Biochemist: How does the starting antibody Fv sit on our target, a DUF4177 domain-containing protein from Actinomycetes?

Target: MGFLNDAKSDMLKDEAAKAYEKGRKVFTPFLNMPATQRNASSSIDAWAEMIEAVEAEGWTLAEWSVGLDAKGKPQAYPLFRRN

Starting design: VH: EVQLVESGGGLVQPGGSLRLSCAASGFTLGKRTMNWVRQAPGKGLEWVGEIIFRINGPTTHYAESVKGRFTISRDDSKNSLYLQMNSLKTEDTAVYYCARLNALSPGVPDPELNSGPWGQGTTVTVSS VL: DIVMTQTPLSLSVTPGQPASISCKSSQSVVNYNGDIELNWVLQKPGQSPQRLIYEVSNRASGVPDRFSGSGSGTDFTLKISRVEAEDVGVYYCMQDRSLTTFGQGTKLEIK

Folding the sequences together gives this model.
């Protein structure tokens, strides 16, 4: 079992908090499309929850970029800046 | 100067409880991720658990070997970290250290964090 | 848990000669921000552990430049270019990507 699958909300929050404590000026996590996301949805709740969780740890979303993995599934590359 | 001083170790029977303390000076303990690490006699280092600094209140994580038996807490007014150990077993016998294991990112000057303080340790012996 | 495996577990070195310690992780130790959470700790005889190297290759404050760290992927190395008598002790690699774990330790002795 890879960390990416298990680290969605809990590990991301912990890493955002630790990055803030370390004195990082930017936090640039990598987000996969959730396996349970339906194509008919108008929002991606897991991504919204991740953004909110990171911002609660002292960060502000500054940039947002989306790409595709090797299977054509969306991936996100947010850039957060330290508050 | 940055210092960590552990206390509260001693001899306890299996099934007993003990509370360890770690007093910090030279930095604000409640604004840092803190760790407990132990070392059984003649053995290597084993991580026990952490209390993570968070703006909205801390969270804790534990090694599987102590989960459900040990609890990490802190008292910000006393600048102190605690390890409550319940249901102790003979394999919990060790020197217990409190430590800051996290370093700053490369290129960020902070002598406080880069010192990486470890306390001198306090000995817990679990024996009949 | 991420298992950290050190080799050798014991090392006997003539003063002035180099030493090299290997550490392999069972999984990636790269966090979401791309930092490699691989560190080295030294415990000298009768002392508490102390930080030596953080994030693969960065020496902690006060650590001499004869100590260097390197590695990528899951394979990491600590090198001492010229071993001195005060370098005796047990060297641990550790990861703090997920629930901090330590290697078994490598005991360095002078022969």
């Amino acid at each position: 079992m890879g960390f990416l699958n298990d680290a969605k909300s809990d590990m991301l929050k912990d890493e955002a908090a630790k990055a803030y404590e370390k004195g990082r000026k930017v936090f640039t996590p990598f987000l996969n499309m959730p396996a349970t996301q339906r194509n008919a949805s108008s929002s991606i709740d897991a991504w919204a929850e991740m953004i909110e969780a990171v911002e609660a740890e002292g960060w502000t979303l500054a940039e947002w970029s989306v790409g595709l993995d090797a299977k054509g599934k969306p991936q996100a590359y947010p850039l957060f800046r330290r508050n | 100067e940055v210092q960590l001083v552990e206390s509260g170790g001693g001899l306890v029977q299996p099934g007993g409880s003990l509370r360890l303390s770690c007093a910090a000076s030279g930095f604000t303990l409640g604004k840092r991720t803190m760790n407990w690490v132990r070392q059984a006699p003649g053995k290597g280092l084993e991580w026990v658990g952490e209390i993570i600094f968070r703006i909205n209140g801390p969270t804790t994580h534990y090694a599987e070997s102590v989960k459900g038996r040990f609890t990490i807490s802190r008292d910000d007014s006393k600048n102190s970290l605690y390890l409550q150990m319940n249901s102790l077993k003979t394999e919990d016998t060790a020197v217990y250290y409190c430590a800051r294991l996290n370093a700053l990112s490369p290129g960020v000057p902070d002598p406080e964090l880069n010192s990486g303080p470890w306390g001198q340790g306090t000995t817990v012996t679990v024996s009949s | 848990d991420i298992v950290m495996t050190q080799t050798p577990l014991s090392l006997s070195v003539t003063p002035g000669q180099p030493a090299s310690i290997s550490c392999k992780s069972s999984q990636s130790v790269v966090n979401y921000n791309g930092d490699i959470e691989l560190n080295w700790v030294l415990q000298k005889p009768g002392q508490s552990p102390q930080r030596l190297i953080y994030e693969v290759s960065n020496r902690a404050s006060g650590v001499p430049d004869r100590f260097s760290g390197s590695g990528s992927g899951t394979d990491f190395t600590l090198k001492i270019s010229r071993v001195e008598a005060e370098d005796v002790g047990v060297y641990y690699c550790m990861q703090d990507r997920s629930l901090t774990t330590f290697g078994q330790g490598t005991k360095l002795e002078i022969k």

Structural biologist: It straddles a charged helix. The heavy chain (HC) meets target Asp14, Lys18 and Glu21, while the light chain (LC) meets Glu15, Lys22 and the following loop. Binder residues always carry HC or LC here, and numbering is sequential along each chain. All structures and outcomes are computed predictions, not measurements.

Biochemist: What does HC S105G do?

Structural biologist: HC Ser105, in CDR-H3, hydrogen-bonds to Arg24 and, backbone to backbone, to Lys22. With glycine, predicted binding is unchanged. No lasting contact remains there, so these bonds seem dispensable.

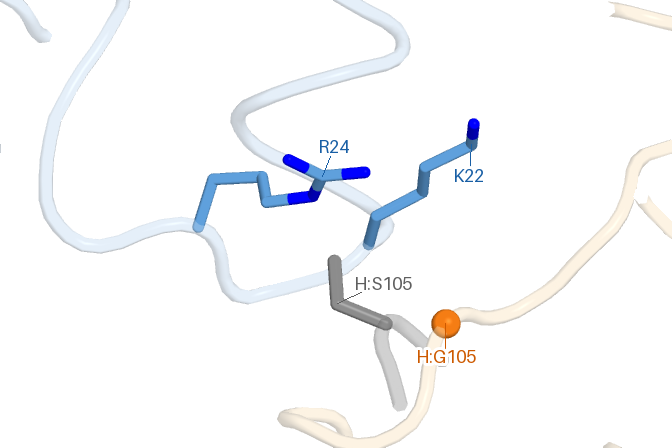
HC S105G near target Lys22 and Arg24, with the old side chain gray, the new orange and target residues blue. In every panel, a dashed line is a polar contact in that particular model; the description keeps to bonds found in a majority of the models.

Biochemist: And HC T33Y/LC R97F?

Structural biologist: HC Thr33, in CDR-H1, hydrogen-bonds to Glu21 through backbone and side chain. LC Arg97, in CDR-L3, lies against Met11 and salt-bridges Glu15. The pair is disfavored by the calculation. It yields no reliable pose; losing polar partners for the glutamates may hurt, but neither substitution can be singled out.

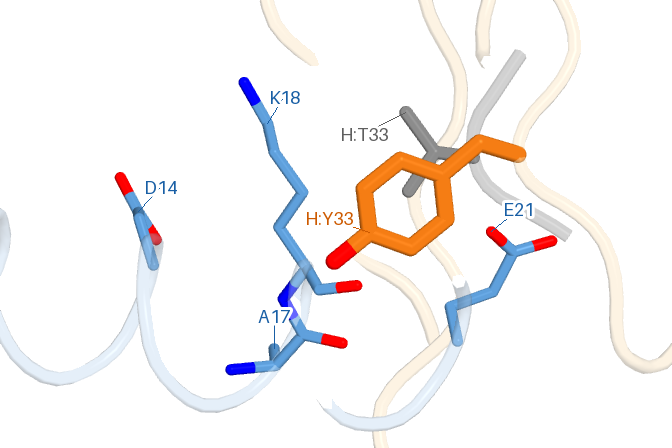
HC T33Y with target Asp14, Ala17, Lys18 and Glu21.

Biochemist: What about LC Y32S, in CDR-L1?

Structural biologist: The tyrosine rests against Met11, Leu12, Glu15 and Pro29, its backbone bonding to Glu15. The variant performs like the parent in silico. Serine keeps that bond and the Pro29 contact, and its hydroxyl bonds to Glu15, perhaps offsetting the lost packing.

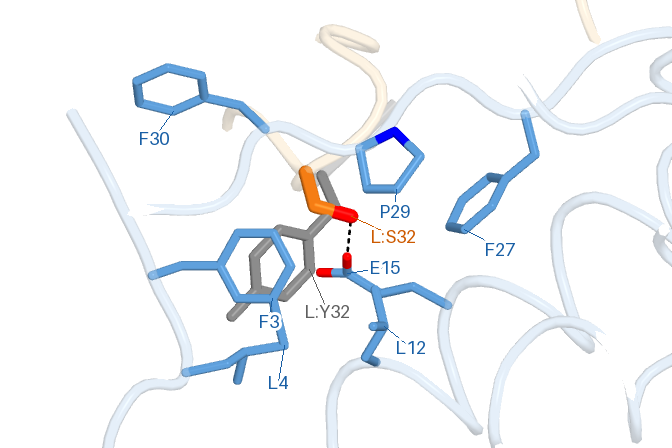
LC Y32S with target Leu12, Glu15 and Pro29.

Biochemist: How does HC E50Y fare?

Structural biologist: HC Glu50, in CDR-H2, forms a salt bridge with Lys18. The substitution is computed to be neutral. Tyrosine only grazes Lys18, and HC Ile52 loses its contact there, but the LC Asp96 backbone now bonds to that lysine, possibly compensating.

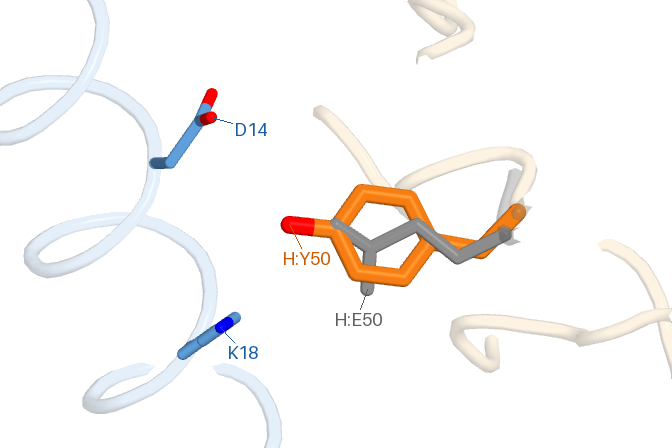
HC E50Y beside target Asp14 and Lys18.

Biochemist: And LC D35W?

Structural biologist: This CDR-L1 aspartate pairs with the charges of Lys22 and Arg24. Predicted binding stays about the same. Tryptophan lies against Ala19 and Arg24, and LC Asn31 reaches Glu15. Nearby LC Glu37 and LC Glu55 probably supply enough negative charge.

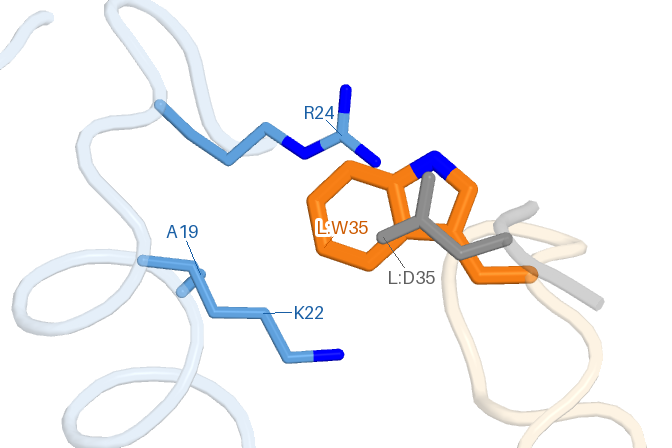
LC D35W with target Ala19, Lys22 and Arg24.

Biochemist: What happens with LC S98Y?

Structural biologist: The serine, in CDR-L3, just brushes Met11. The calculation shows no preference. Tyrosine settles against Met11, while HC Glu50 and HC Ile52 lose hold of Lys18, so gain and loss may cancel.

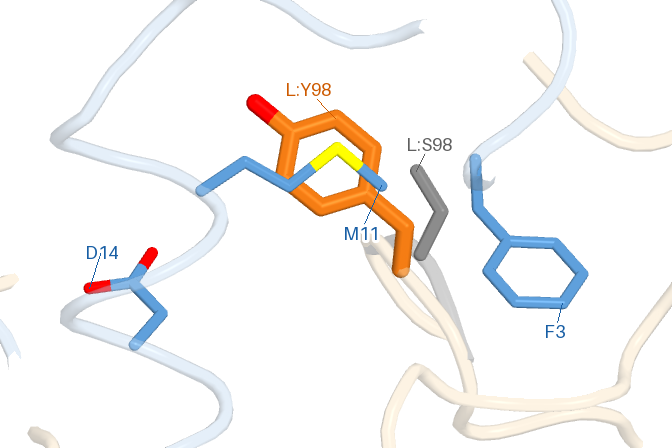
LC S98Y with target Phe3, Met11 and Asp14.

Biochemist: And HC T33K?

Structural biologist: This replaces the threonine bonded to Glu21, and it is predicted to destabilize the complex severely. No trustworthy pose emerges. Although lysine complements the glutamate's charge, I suspect the site needs a short side chain, which would also fit the tyrosine-containing variant.

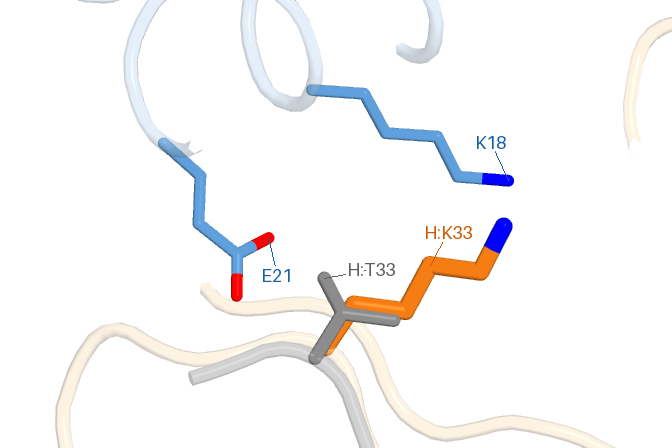
HC T33K laid onto the parent's pose, near target Lys18 and Glu21.

Biochemist: What about LC D96Y?

Structural biologist: This CDR-L3 aspartate makes only glancing contact with Lys18. Predicted binding holds level, and tyrosine is similarly peripheral. Contacts shift elsewhere, apparently evenly: Glu57, for example, trades its salt bridge with HC Arg54 for a bond to the HC Ile55 backbone.

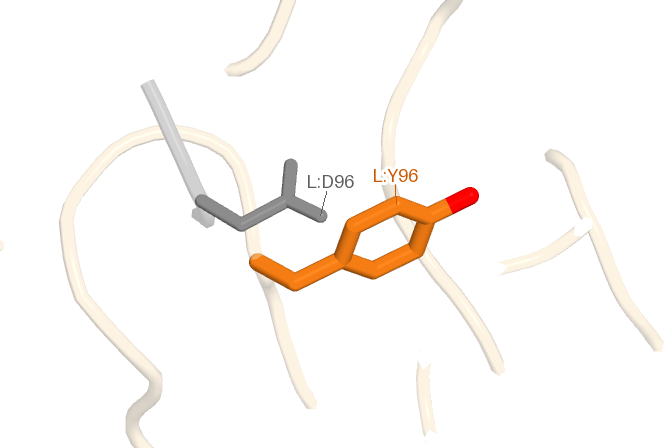
LC D96Y, with no target residue close enough to draw.

Biochemist: And LC N33Y?

Structural biologist: LC Asn33, in CDR-L1, sits against Phe27 and hydrogen-bonds to the backbone and side chain of Thr28. The variant underperforms in silico. Its pose is uncertain, but a bulky ring probably cannot reproduce the small amide's bonds.

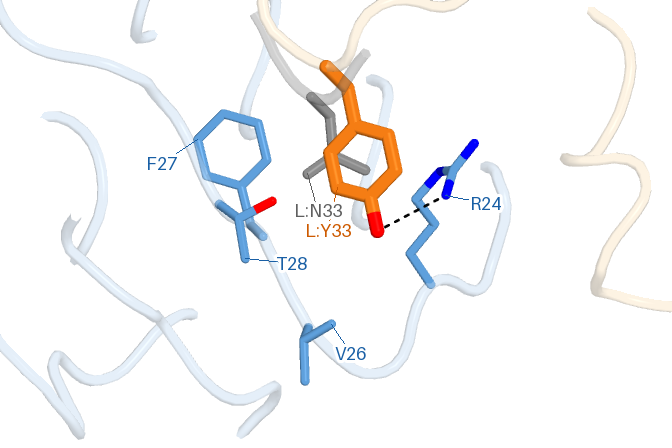
LC N33Y with target Arg24, Val26, Phe27 and Thr28.

Biochemist: What does HC N56S do?

Structural biologist: The asparagine, in CDR-H2, bonds to the backbone of Ala56. Predicted binding is improved, and this variant becomes the parent. Serine hydrogen-bonds to Lys13 and Glu57, and Glu57 exchanges its HC Arg54 salt bridge for a bond to the HC Ile55 backbone. That exchange also accompanies the neutral LC D96Y, so serine's own bonds are the likelier benefit.

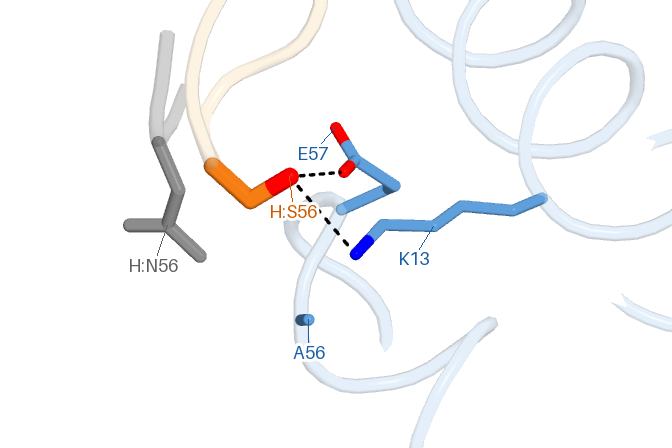
HC N56S with target Lys13, Ala56 and Glu57.

Biochemist: What about LC N33Y on this parent?

Structural biologist: The asparagine again holds Phe27 and Thr28. Its replacement is strongly disfavored by the calculation. Tyrosine lies against Ala19, Arg24 and Phe27 without bonding to Thr28, and HC Arg32 loses a bond to the Glu21 backbone. Added packing seems a poor substitute for the amide's fit.

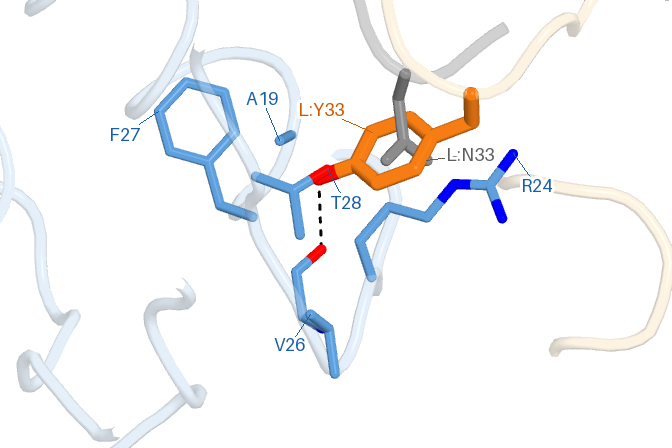
LC N33Y, with the parent laid onto the new pose, near target Ala19, Arg24, Phe27 and Thr28.

Biochemist: And LC R97H/S98T?

Structural biologist: LC Arg97 salt-bridges Glu15, while LC Ser98 has no persistent contact in this parent. Together the substitutions are computed to be neutral. Histidine gives up the bridge and bonds to Lys18 through its backbone; threonine stays unengaged. The bridge therefore looks replaceable.

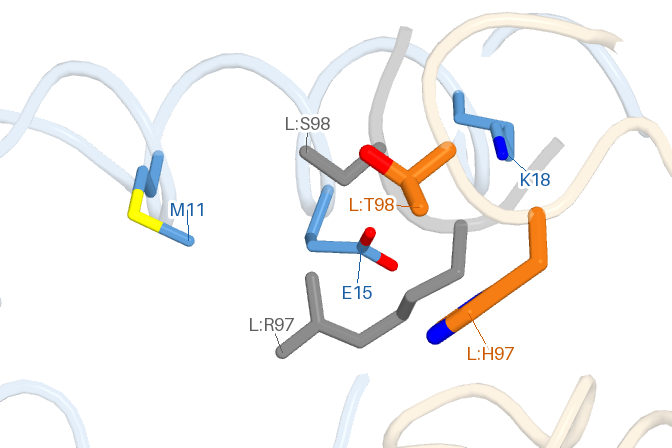
LC R97H/S98T with target Met11, Glu15 and Lys18.

Biochemist: How does LC Y32F compare?

Structural biologist: Here the tyrosine contacts Leu12, Glu15 and Pro29, with its backbone bonded to Glu15. Predicted binding is essentially unchanged. Phenylalanine touches Phe3, Leu12, Glu15 and Phe27, perhaps balancing the loss of that bond and of one between LC Asn33 and Thr28.

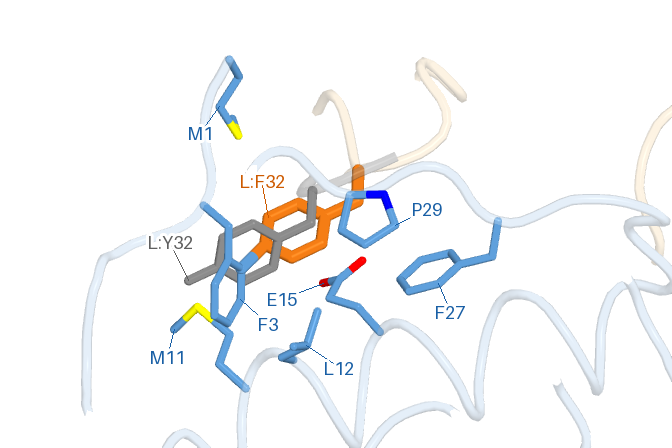
LC Y32F with target Phe3, Leu12, Glu15 and Phe27.

Biochemist: And HC S105A/LC Y32R?

Structural biologist: In this parent, HC Ser105 has just its backbone bond to Lys22, and LC Tyr32 meets Leu12, Glu15 and Pro29. The pair outperforms the parent in silico and is carried forward. Alanine keeps the backbone bond and nestles against Lys22 and Arg24. Arginine preserves the tyrosine's packing and salt-bridges Glu15, while LC Glu55 gains a bridge to Arg24. Closer packing and charge pairing could both help, but their shares cannot be separated.

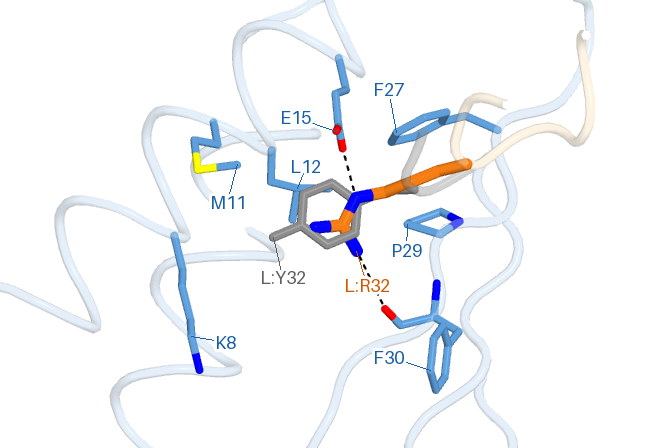
LC Y32R with target Leu12, Glu15 and Pro29.

Biochemist: What about HC N102L?

Structural biologist: This CDR-H3 asparagine has no consistent target partner. The substitution is predicted to stabilize the complex and joins the parent. Leucine packs against Lys18, Glu21 and Lys22. Those residues carry their charges on hydrocarbon stems, which probably offer it a nonpolar surface.

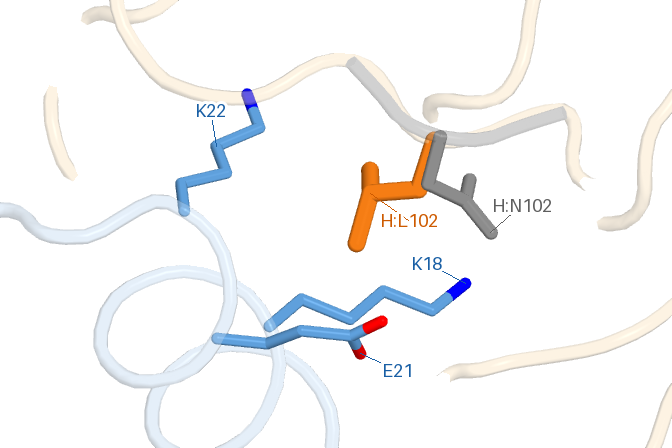
HC N102L with target Lys18, Glu21 and Lys22.

Biochemist: And HC F53H?

Structural biologist: The phenylalanine, in CDR-H2, leans on Glu21. The calculation finds little difference, so the parent stays. Histidine only skims Ala17 and Glu21, while HC Val108 picks up Gly23, suggesting that the phenyl ring is not essential.

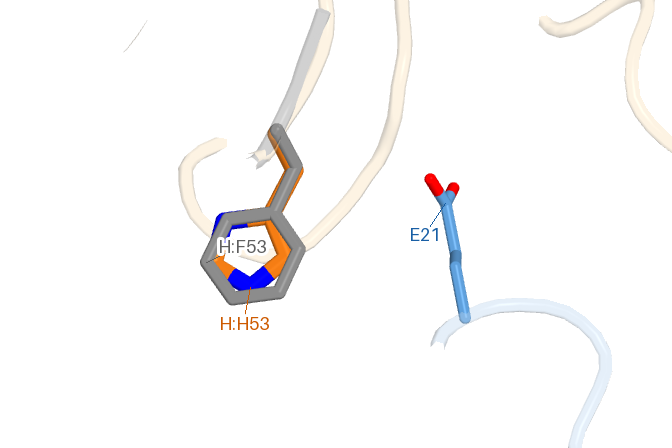
HC F53H beside target Glu21.

Biochemist: Which design comes out best overall?

Structural biologist: The one carrying HC N56S/N102L/S105A and LC Y32R. It is computed to be far more favorable than the start, with a confidently predicted interface.

Final design: VH: EVQLVESGGGLVQPGGSLRLSCAASGFTLGKRTMNWVRQAPGKGLEWVGEIIFRISGPTTHYAESVKGRFTISRDDSKNSLYLQMNSLKTEDTAVYYCARLLALAPGVPDPELNSGPWGQGTTVTVSS VL: DIVMTQTPLSLSVTPGQPASISCKSSQSVVNRNGDIELNWVLQKPGQSPQRLIYEVSNRASGVPDRFSGSGSGTDFTLKISRVEAEDVGVYYCMQDRSLTTFGQGTKLEIK

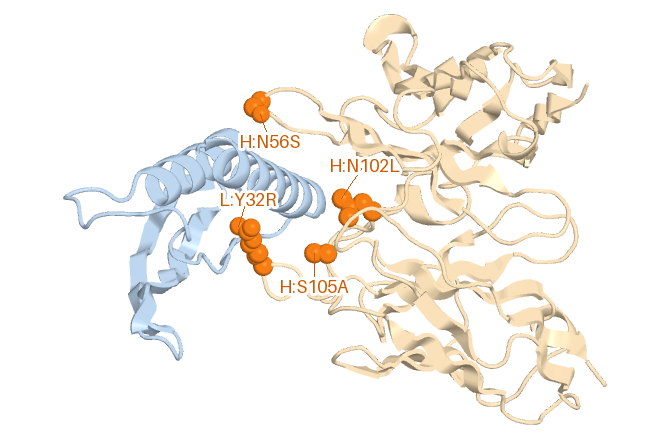
The final complex, with the target pale blue, the binder pale orange and side chains that differ from the start as orange spheres.

Biochemist: So what does this target want from a binder?

Structural biologist: The predictions favor compact polar side chains at the hydrogen-bonding sites: HC Thr33 for Glu21, LC Asn33 for Thr28, and HC Ser56 for Lys13 and Glu57. They favor nonpolar HC Leu102 against Lys18, Glu21 and Lys22 and, as a pair, small HC Ala105 by Lys22 and Arg24 with positive LC Arg32 at Glu15.

Complementary charges surround these in the model: HC Arg54 meets Asp14, HC Glu50 meets Lys18, and LC Asp35, LC Glu37 and LC Glu55 gather around Lys22 and Arg24, although some of these bridges can be traded individually. Avoid lysine, and possibly tyrosine, at HC position 33, and tyrosine at LC position 33. Aromatic bulk at HC position 50 or LC positions 35, 96 and 98 is tolerated but brings no predicted gain.